# Reshaping a minibinder against a Mucilaginibacter response regulator receiver domain

The starting design is a helical minibinder of 93 residues that rests mainly its second and third helices against the target, a response regulator receiver domain-containing protein from Mucilaginibacter. All structures and outcomes here are computed predictions; none was measured.

Target sequence: MFRLLFIDDSKLDHIILDKLIAGIEGFKPVSHSYDGEDALKSLTDNPADCPDVIFLDIRMPRFDGWDFLEGFRDLYPALPVKPLLYVFSSSIDPTDRERALSYSYVTGFFSKPVSRPVLDLVLAACVERSKT

Starting design: MSLEEALKRAKEAMRLVKELWKKKGLRPSEVDDALVEVFEKVDLSEEEIRYFAFFANFIKGKEPEDDEELDEVFDEVESMSVEEVEERLRRLQ

Predicted structure:
Amino acid sequence: MFRLLFIDDSKLDHIILDKLIAGIEGFKPVSHSYDGEDALKSLTDNPADCPDVIFLDIRMPRFDGWDFLEGFRDLYPALPVKPLLYVFSSSIDPTDRERALSYSYVTGFFSKPVSRPVLDLVLAACVERSKT
Amino acid sequence: MSLEEALKRAKEAMRLVKELWKKKGLRPSEVDDALVEVFEKVDLSEEEIRYFAFFANFIKGKEPEDDEELDEVFDEVESMSVEEVEERLRRLQ
């Protein structure tokens, strides 16, 4: 139904997502990237393969979610279909929410850990957008 | 399942993480491997997963540099009440 790409360097976060999302029909396929720079390059090389939804972790070594968002700014206008992009963070710094939401292509900001209610909210947002 | 029961189950899982870490002689930087292994073995409900993931991020966020620091962080996990965990989760939102 809706293609989801999860960008996070933590293997644990990926398997938690897989466990929670297994009971939800609506996200197929769920793709995993463990490196934000690789994910950005892949989307840049093949913009037609851009998913319907991107989940982006901020805190990643060497190339973090902020680096991804900066590079995505250049890519976003060229995408044939614009994804919903959600930032996930374990940060307690409230300025991280403000910063994330300052990017026009960021749809929302959620705290880690990912939860079933958040997944349900995101699916509802995907369904609502598909009606327009 | 009550929040108290979910927290208790998450703590039981974290005790398994600590035991696995010690059994394999893992370094503090390798605690994530123990977290993954235990998570794949235990069948946690959504609320239990929420607390497990919170504890996992708490441990990693402390950035322990040696076994003594990691052991202290596990003790801290064990001491947390539902009220304390929920307050910390609320602040993350």

On binder helix 2, L35, V36, F39 and E40 cover a largely hydrophobic patch around target L12, I15 and I16. In the next loop, binder D43 forms a salt bridge with target K19. On helix 3, binder E46 pairs with target R116, binder I49 lies against target K19 and L20, and binder A53 against target P113. Below, residues belong to the binder unless marked as the target's, and each variant is made from, and compared with, the best design so far, called the reference.

1. F39->Y + D43->P. F39 lies against target L12, I15, I16 and K19, and D43 pairs with that lysine. Computed binding falls sharply. Y39 keeps the same neighbors, but P43 loses the salt bridge; the missing charge or proline's restricted backbone may be responsible.

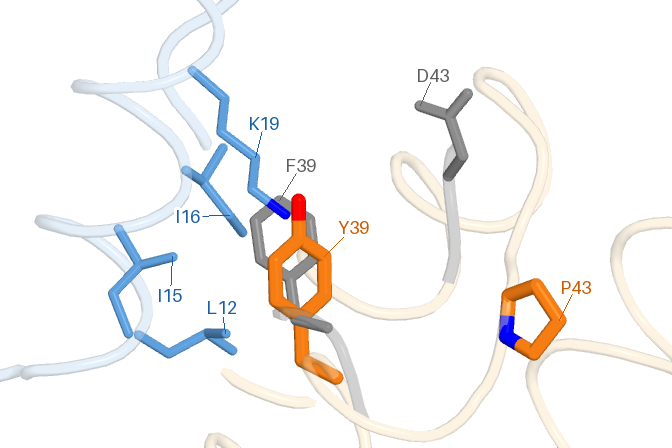
F39->Y + D43->P, with old side chains gray, new ones orange, and target L12, I15, I16 and K19 blue. Dashes in these pictures mark polar contacts in a single prediction; the text counts only contacts that most of the models share.

2. I49->T + R50->Q. I49 contacts target K19 and L20, while R50 only grazes target P113. Computed binding goes up, and this variant becomes the reference. T49 keeps both contacts, and Q50 rests on target S115 while hydrogen-bonding to the backbone of target V114 and R116. These bonds plausibly help, though neither replacement is tested alone.

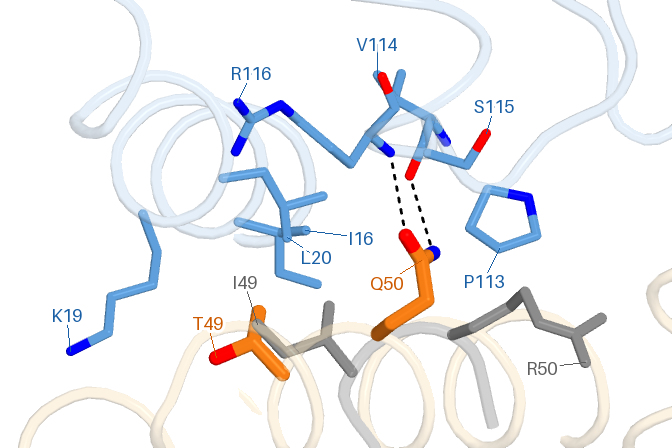
I49->T + R50->Q beside target K19, L20 and P113 through R116.

3. E40->A + D43->T + E63->S. The three acids form salt bridges with target K11, K19 and R59, respectively. By the model, the variant is far less likely to bind. None of the new residues holds a contact, suggesting that the charge pairs matter collectively.

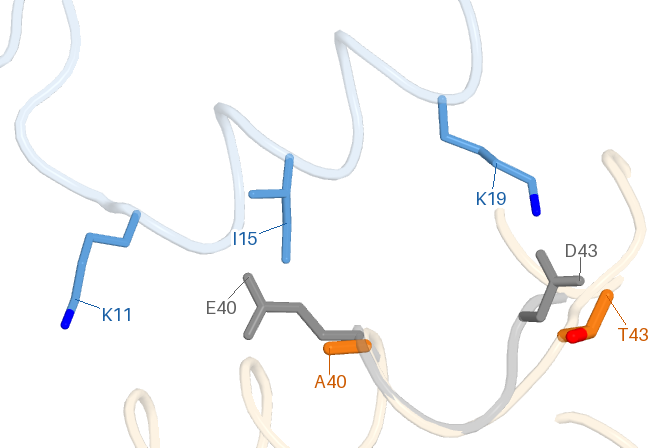
E40->A + D43->T with target K11, I15 and K19.

4. T49->K + Q93->R. T49 sits against target K19 and L20; Q93 brushes target S115 and V118. Computed binding drops steeply. K49 loses both contacts, perhaps repelled by target K19, and R93 only skims target S111.

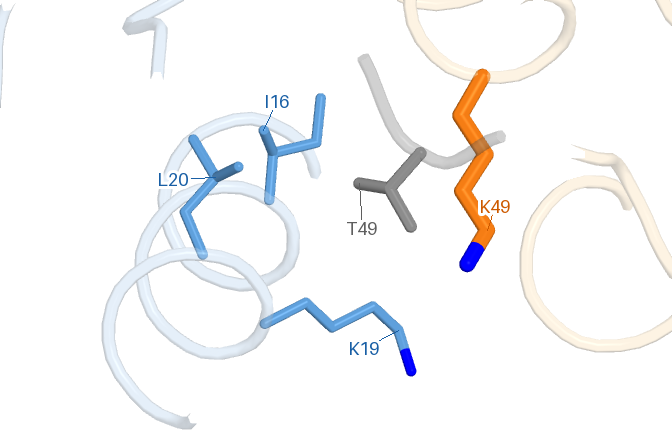
T49->K near target I16, K19 and L20.

5. F39->G + D43->Y + L92->D. F39 covers target I15, I16 and K19, D43 pairs with target K19, and L92 meets target S111. Computed binding goes down. G39 offers only a backbone hydrogen bond to target K19, Y43 disengages, and D92 makes marginal contact. Lost packing and lost charge pairing probably share the blame.

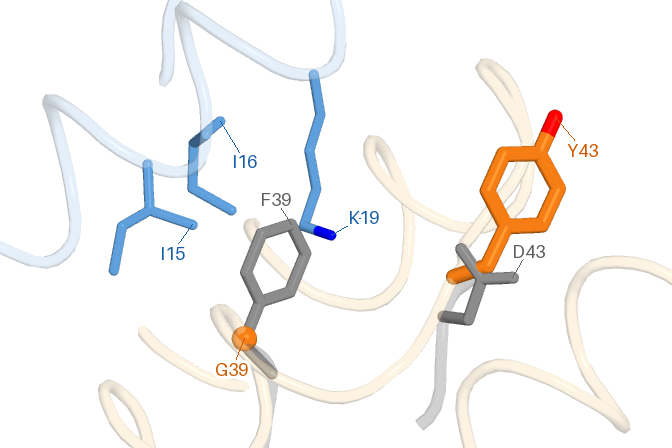
F39->G + D43->Y with target I15, I16 and K19.

6. D43->N + A53->Q + F54->L. D43 pairs with target K19, A53 nestles against target I16 and P113, and F54 grazes that proline. The model makes binding much less likely. Q53 adds a hydrogen bond to target D13, but N43 and L54 hold no contacts, and T49 loses its packing. A longer residue at 53 may displace helix 3.

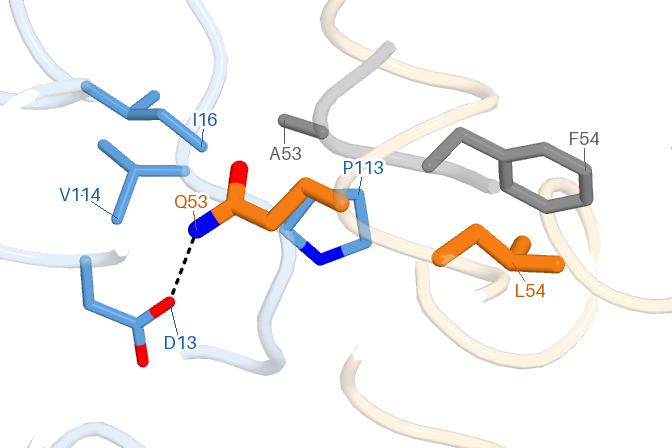
A53->Q + F54->L beside target D13, I16, P113 and V114.

7. F39->I + A53->M. F39 touches target I15, I16 and K19; A53 touches target I16 and P113. A large fall in computed binding follows. Both positions keep their partners and M53 also reaches target L12, yet D43, L44 and T49 all release target K19. The altered shapes seem to disturb the neighboring fit.

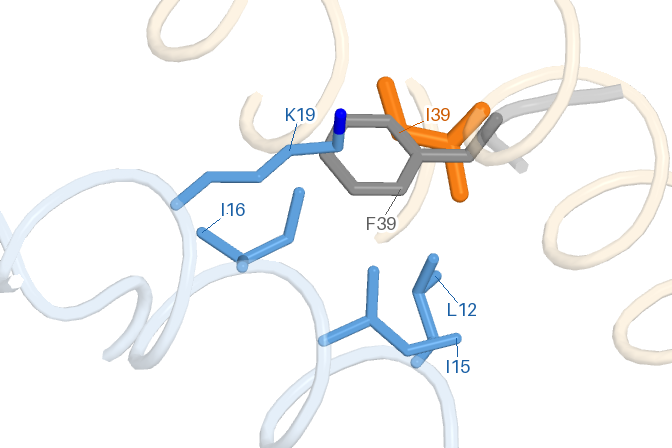
F39->I against target L12, I15, I16 and K19.

8. E46->D + F52->V + E63->I. The glutamates pair with target R116 and R59, respectively, and F52 lightly touches target L12 and I16. Computed binding is far lower. D46 keeps its salt bridge but loses its packing, while V52 and I63 lack stable contacts. Shorter reach at 46 and lost charge at 63 may both contribute.

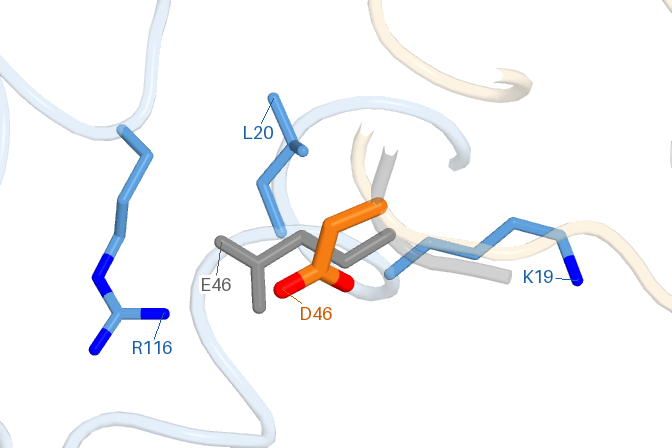
E46->D with target K19, L20 and R116.

9. T49->K + Q50->R. T49 contacts target K19 and L20, and Q50 bonds to the backbone of target V114 and R116. This variant is predicted to be much less likely to bind. The model cannot place it reliably, so no contacts can be read; repulsion from target K19 and R116 is one possibility.

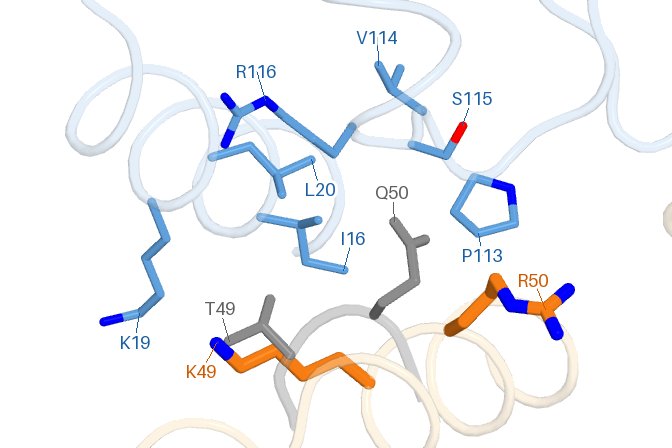
T49->K + Q50->R near target K19, L20, V114 and R116.

10. L35->V + V36->L. Both residues touch target L12, and V36 also meets target K11 and I15. Computed binding declines. The new side chains keep the same partners, so the contacts do not explain the loss.

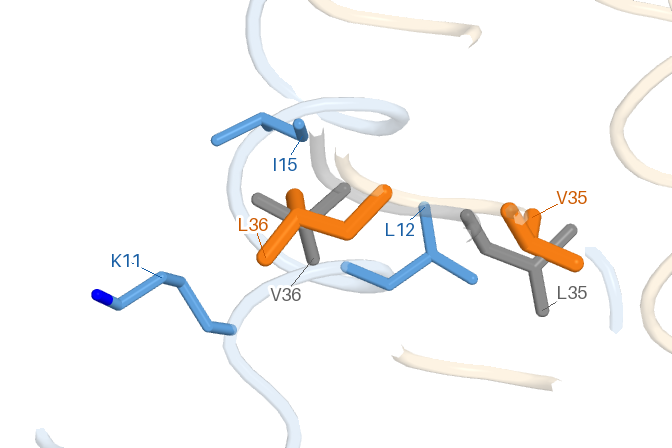
L35->V + V36->L against target K11, L12 and I15.

11. F39->Y + E40->Y + Q93->Y. F39 covers target I15, I16 and K19, E40 pairs with target K11, and Q93 skims target S115 and V118. Computed binding is about level, and the reference stays. The binder shifts, with Y39 on target L12, I15 and I16, Y40 on target I15, and Y93 on target R97 and F109. New contacts may offset the lost salt bridges to target K11, K19 and R116.

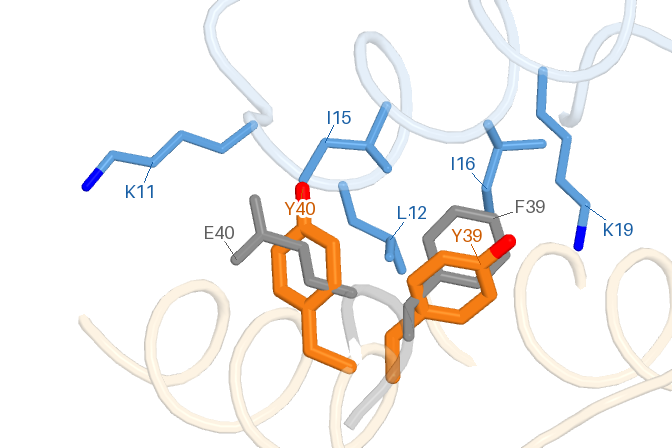
F39->Y + E40->Y with target K11, L12, I15, I16 and K19.

12. D32->T + A53->I. D32 rests on target L12, and A53 on target I16 and P113. Computed binding goes far down. No dependable arrangement emerges, but branched isoleucine may be too bulky for the space alanine occupies.

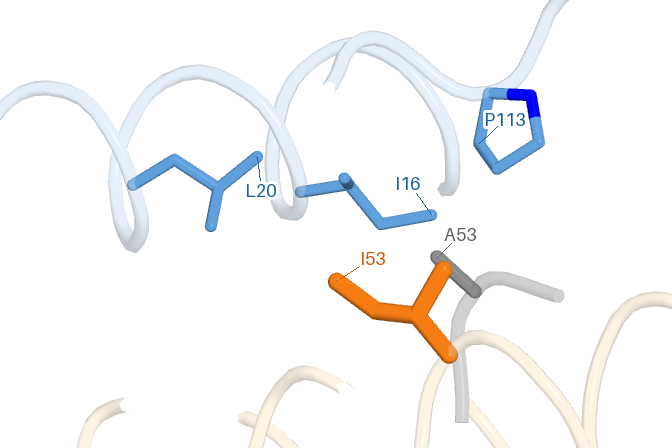
A53->I near target I16, L20 and P113.

13. F39->Y + Q50->R. F39 lies on target I15, I16 and K19, while Q50 holds the backbone of target V114 and R116. Binding becomes far less likely, by the model. Y39 trades target K19 for target L12, and R50 merely brushes target P113. Losing glutamine's hydrogen bonds, along with the D43 and E46 salt bridges, is a likely cause.

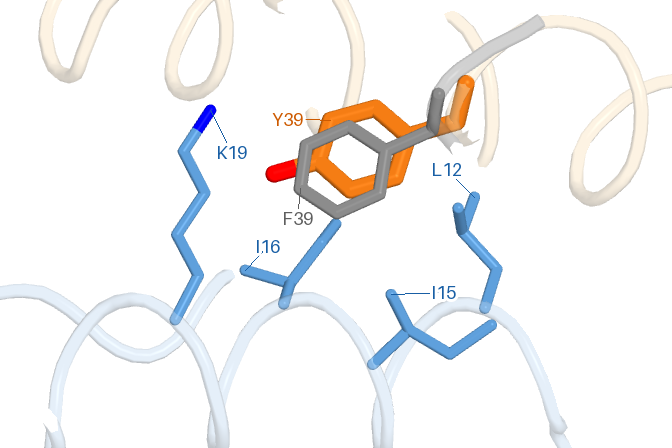
F39->Y beside target L12, I15, I16 and K19.

14. D32->H + F39->V + S45->W. D32 touches target L12, F39 touches target I15, I16 and K19, and S45 has no lasting partner. Computed binding decreases. H32 retains its contact and W45 gains none. V39 reaches target L12 but loses target I16, and D43 and L44 release target K19, so valine may fill this patch less well.

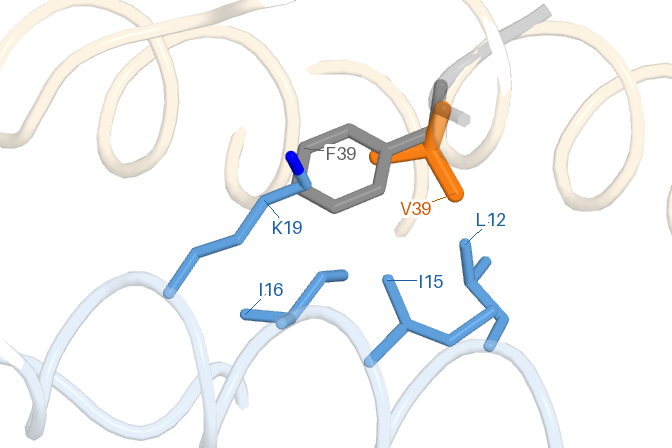
F39->V with target L12, I15, I16 and K19.

15. E40->L + E63->S + L92->Y. The acids pair with target K11 and R59, and L92 leans on target S111. The model rates this variant less likely to bind. Y92 hydrogen-bonds to target S111 and contacts target I92, apparently too little to repay the loss of both salt bridges and of hydrogen bonds from Q50 and N57.

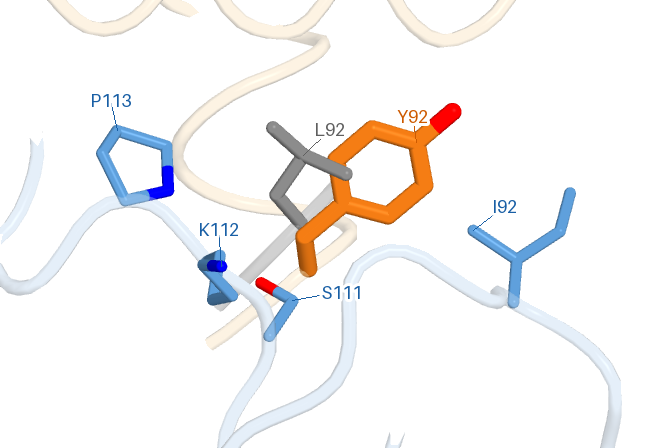
L92->Y beside target I92, S111, K112 and P113.

16. E40->D + A56->M + Q93->H. E40 engages target K11 and I15, A56 grazes target L12, and Q93 grazes target S115 and V118. Computed binding falls heavily. M56 settles on target L12 and I16 and H93 stays peripheral, but D40 disengages and N57 leaves target K112. Aspartate may be too short, or methionine may crowd helix 3.

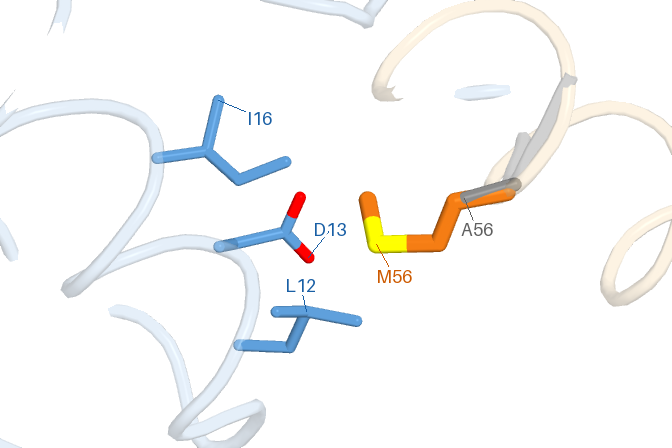
A56->M with target L12, D13 and I16.

17. L16->K + A53->E. Binder L16, in helix 1, has no stable target contact; A53 meets target I16 and P113. Computed binding is much reduced. E53 keeps those partners but brings its negative charge close to target D13, which is probably unfavorable. K16 remains off the interface and could affect the binder's fold.

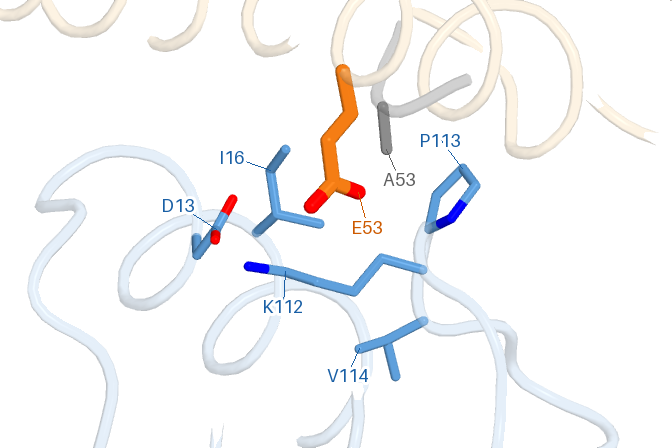
A53->E near target D13, I16 and P113.

18. L44->F + N57->Q + K60->L. The L44 backbone bonds to target K19, N57 bonds to the backbone of target K112, and K60 pairs with target D13. Computed binding rises, making this the reference. F44 keeps its backbone bond, Q57 lies against target K112 and P113 without asparagine's hydrogen bond, and L60 only brushes target L12. The contacts do not account for the gain.

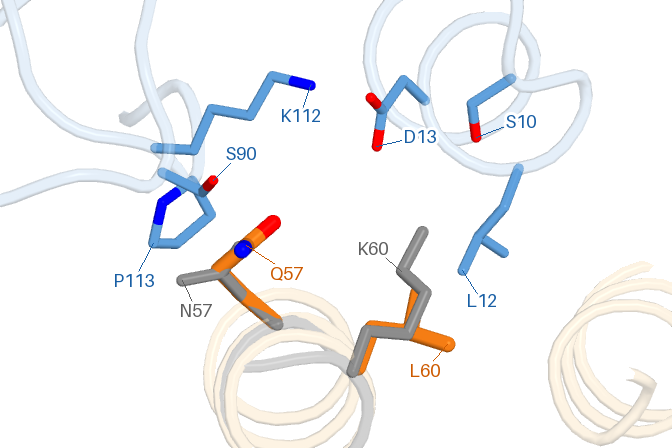
N57->Q + K60->L with target L12, D13, K112 and P113.

19. F44->Q + Q50->W. The F44 backbone bonds to target K19, and Q50 to the backbone of target V114 and R116. By the model, binding is much less likely. Q44 hardly reaches the lysine, and W50 lies on target V114 and S115 without hydrogen bonds. Packing seems a poor substitute for the lost polar contacts.

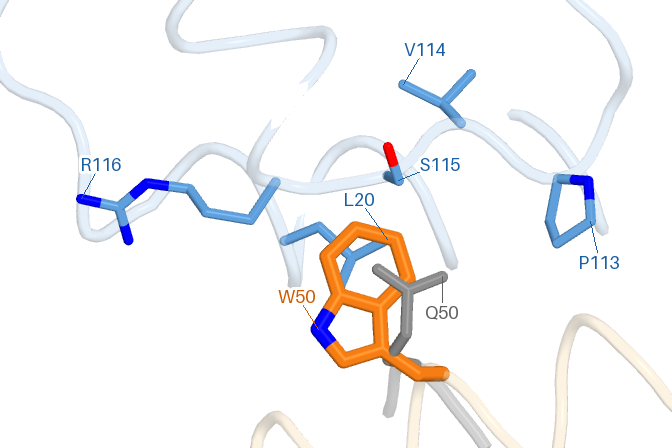
Q50->W beside target L20 and P113 through R116.

The best design overall is variant 18, which carries L44->F + I49->T + R50->Q + N57->Q + K60->L. Its computed binding is far above that of the start, and its interface is predicted with confidence.

Final design: MSLEEALKRAKEAMRLVKELWKKKGLRPSEVDDALVEVFEKVDFSEEETQYFAFFAQFILGKEPEDDEELDEVFDEVESMSVEEVEERLRRLQ

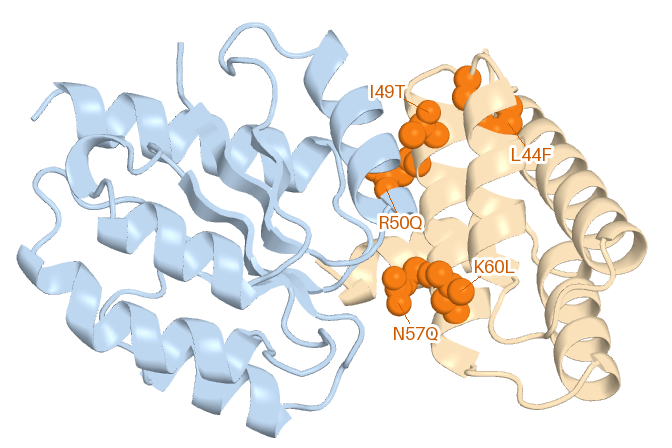
The final complex, with the target pale blue, the binder pale orange, and side chains that differ from the start as orange spheres.

The predictions favor a binder with a hydrophobic center and an acidic rim. L35, V36 and an aromatic residue at 39 cover target L12, I15 and I16, while E40, D43, E46 and E63 pair with target K11, K19, R116 and R59, respectively. Along helix 3, they favor a compact, uncharged threonine at 49, a glutamine at 50 that hydrogen-bonds to the target backbone, and a small alanine at 53 against target I16 and P113. F44, Q57 and L60 are favored as a set.

The model argues against larger or acidic residues at 53, lysine at 49, arginine or tryptophan at 50, removing the ring at 39, and giving up the rim's salt bridges without compensation. Because every variant combines replacements, these preferences for individual positions remain inferences.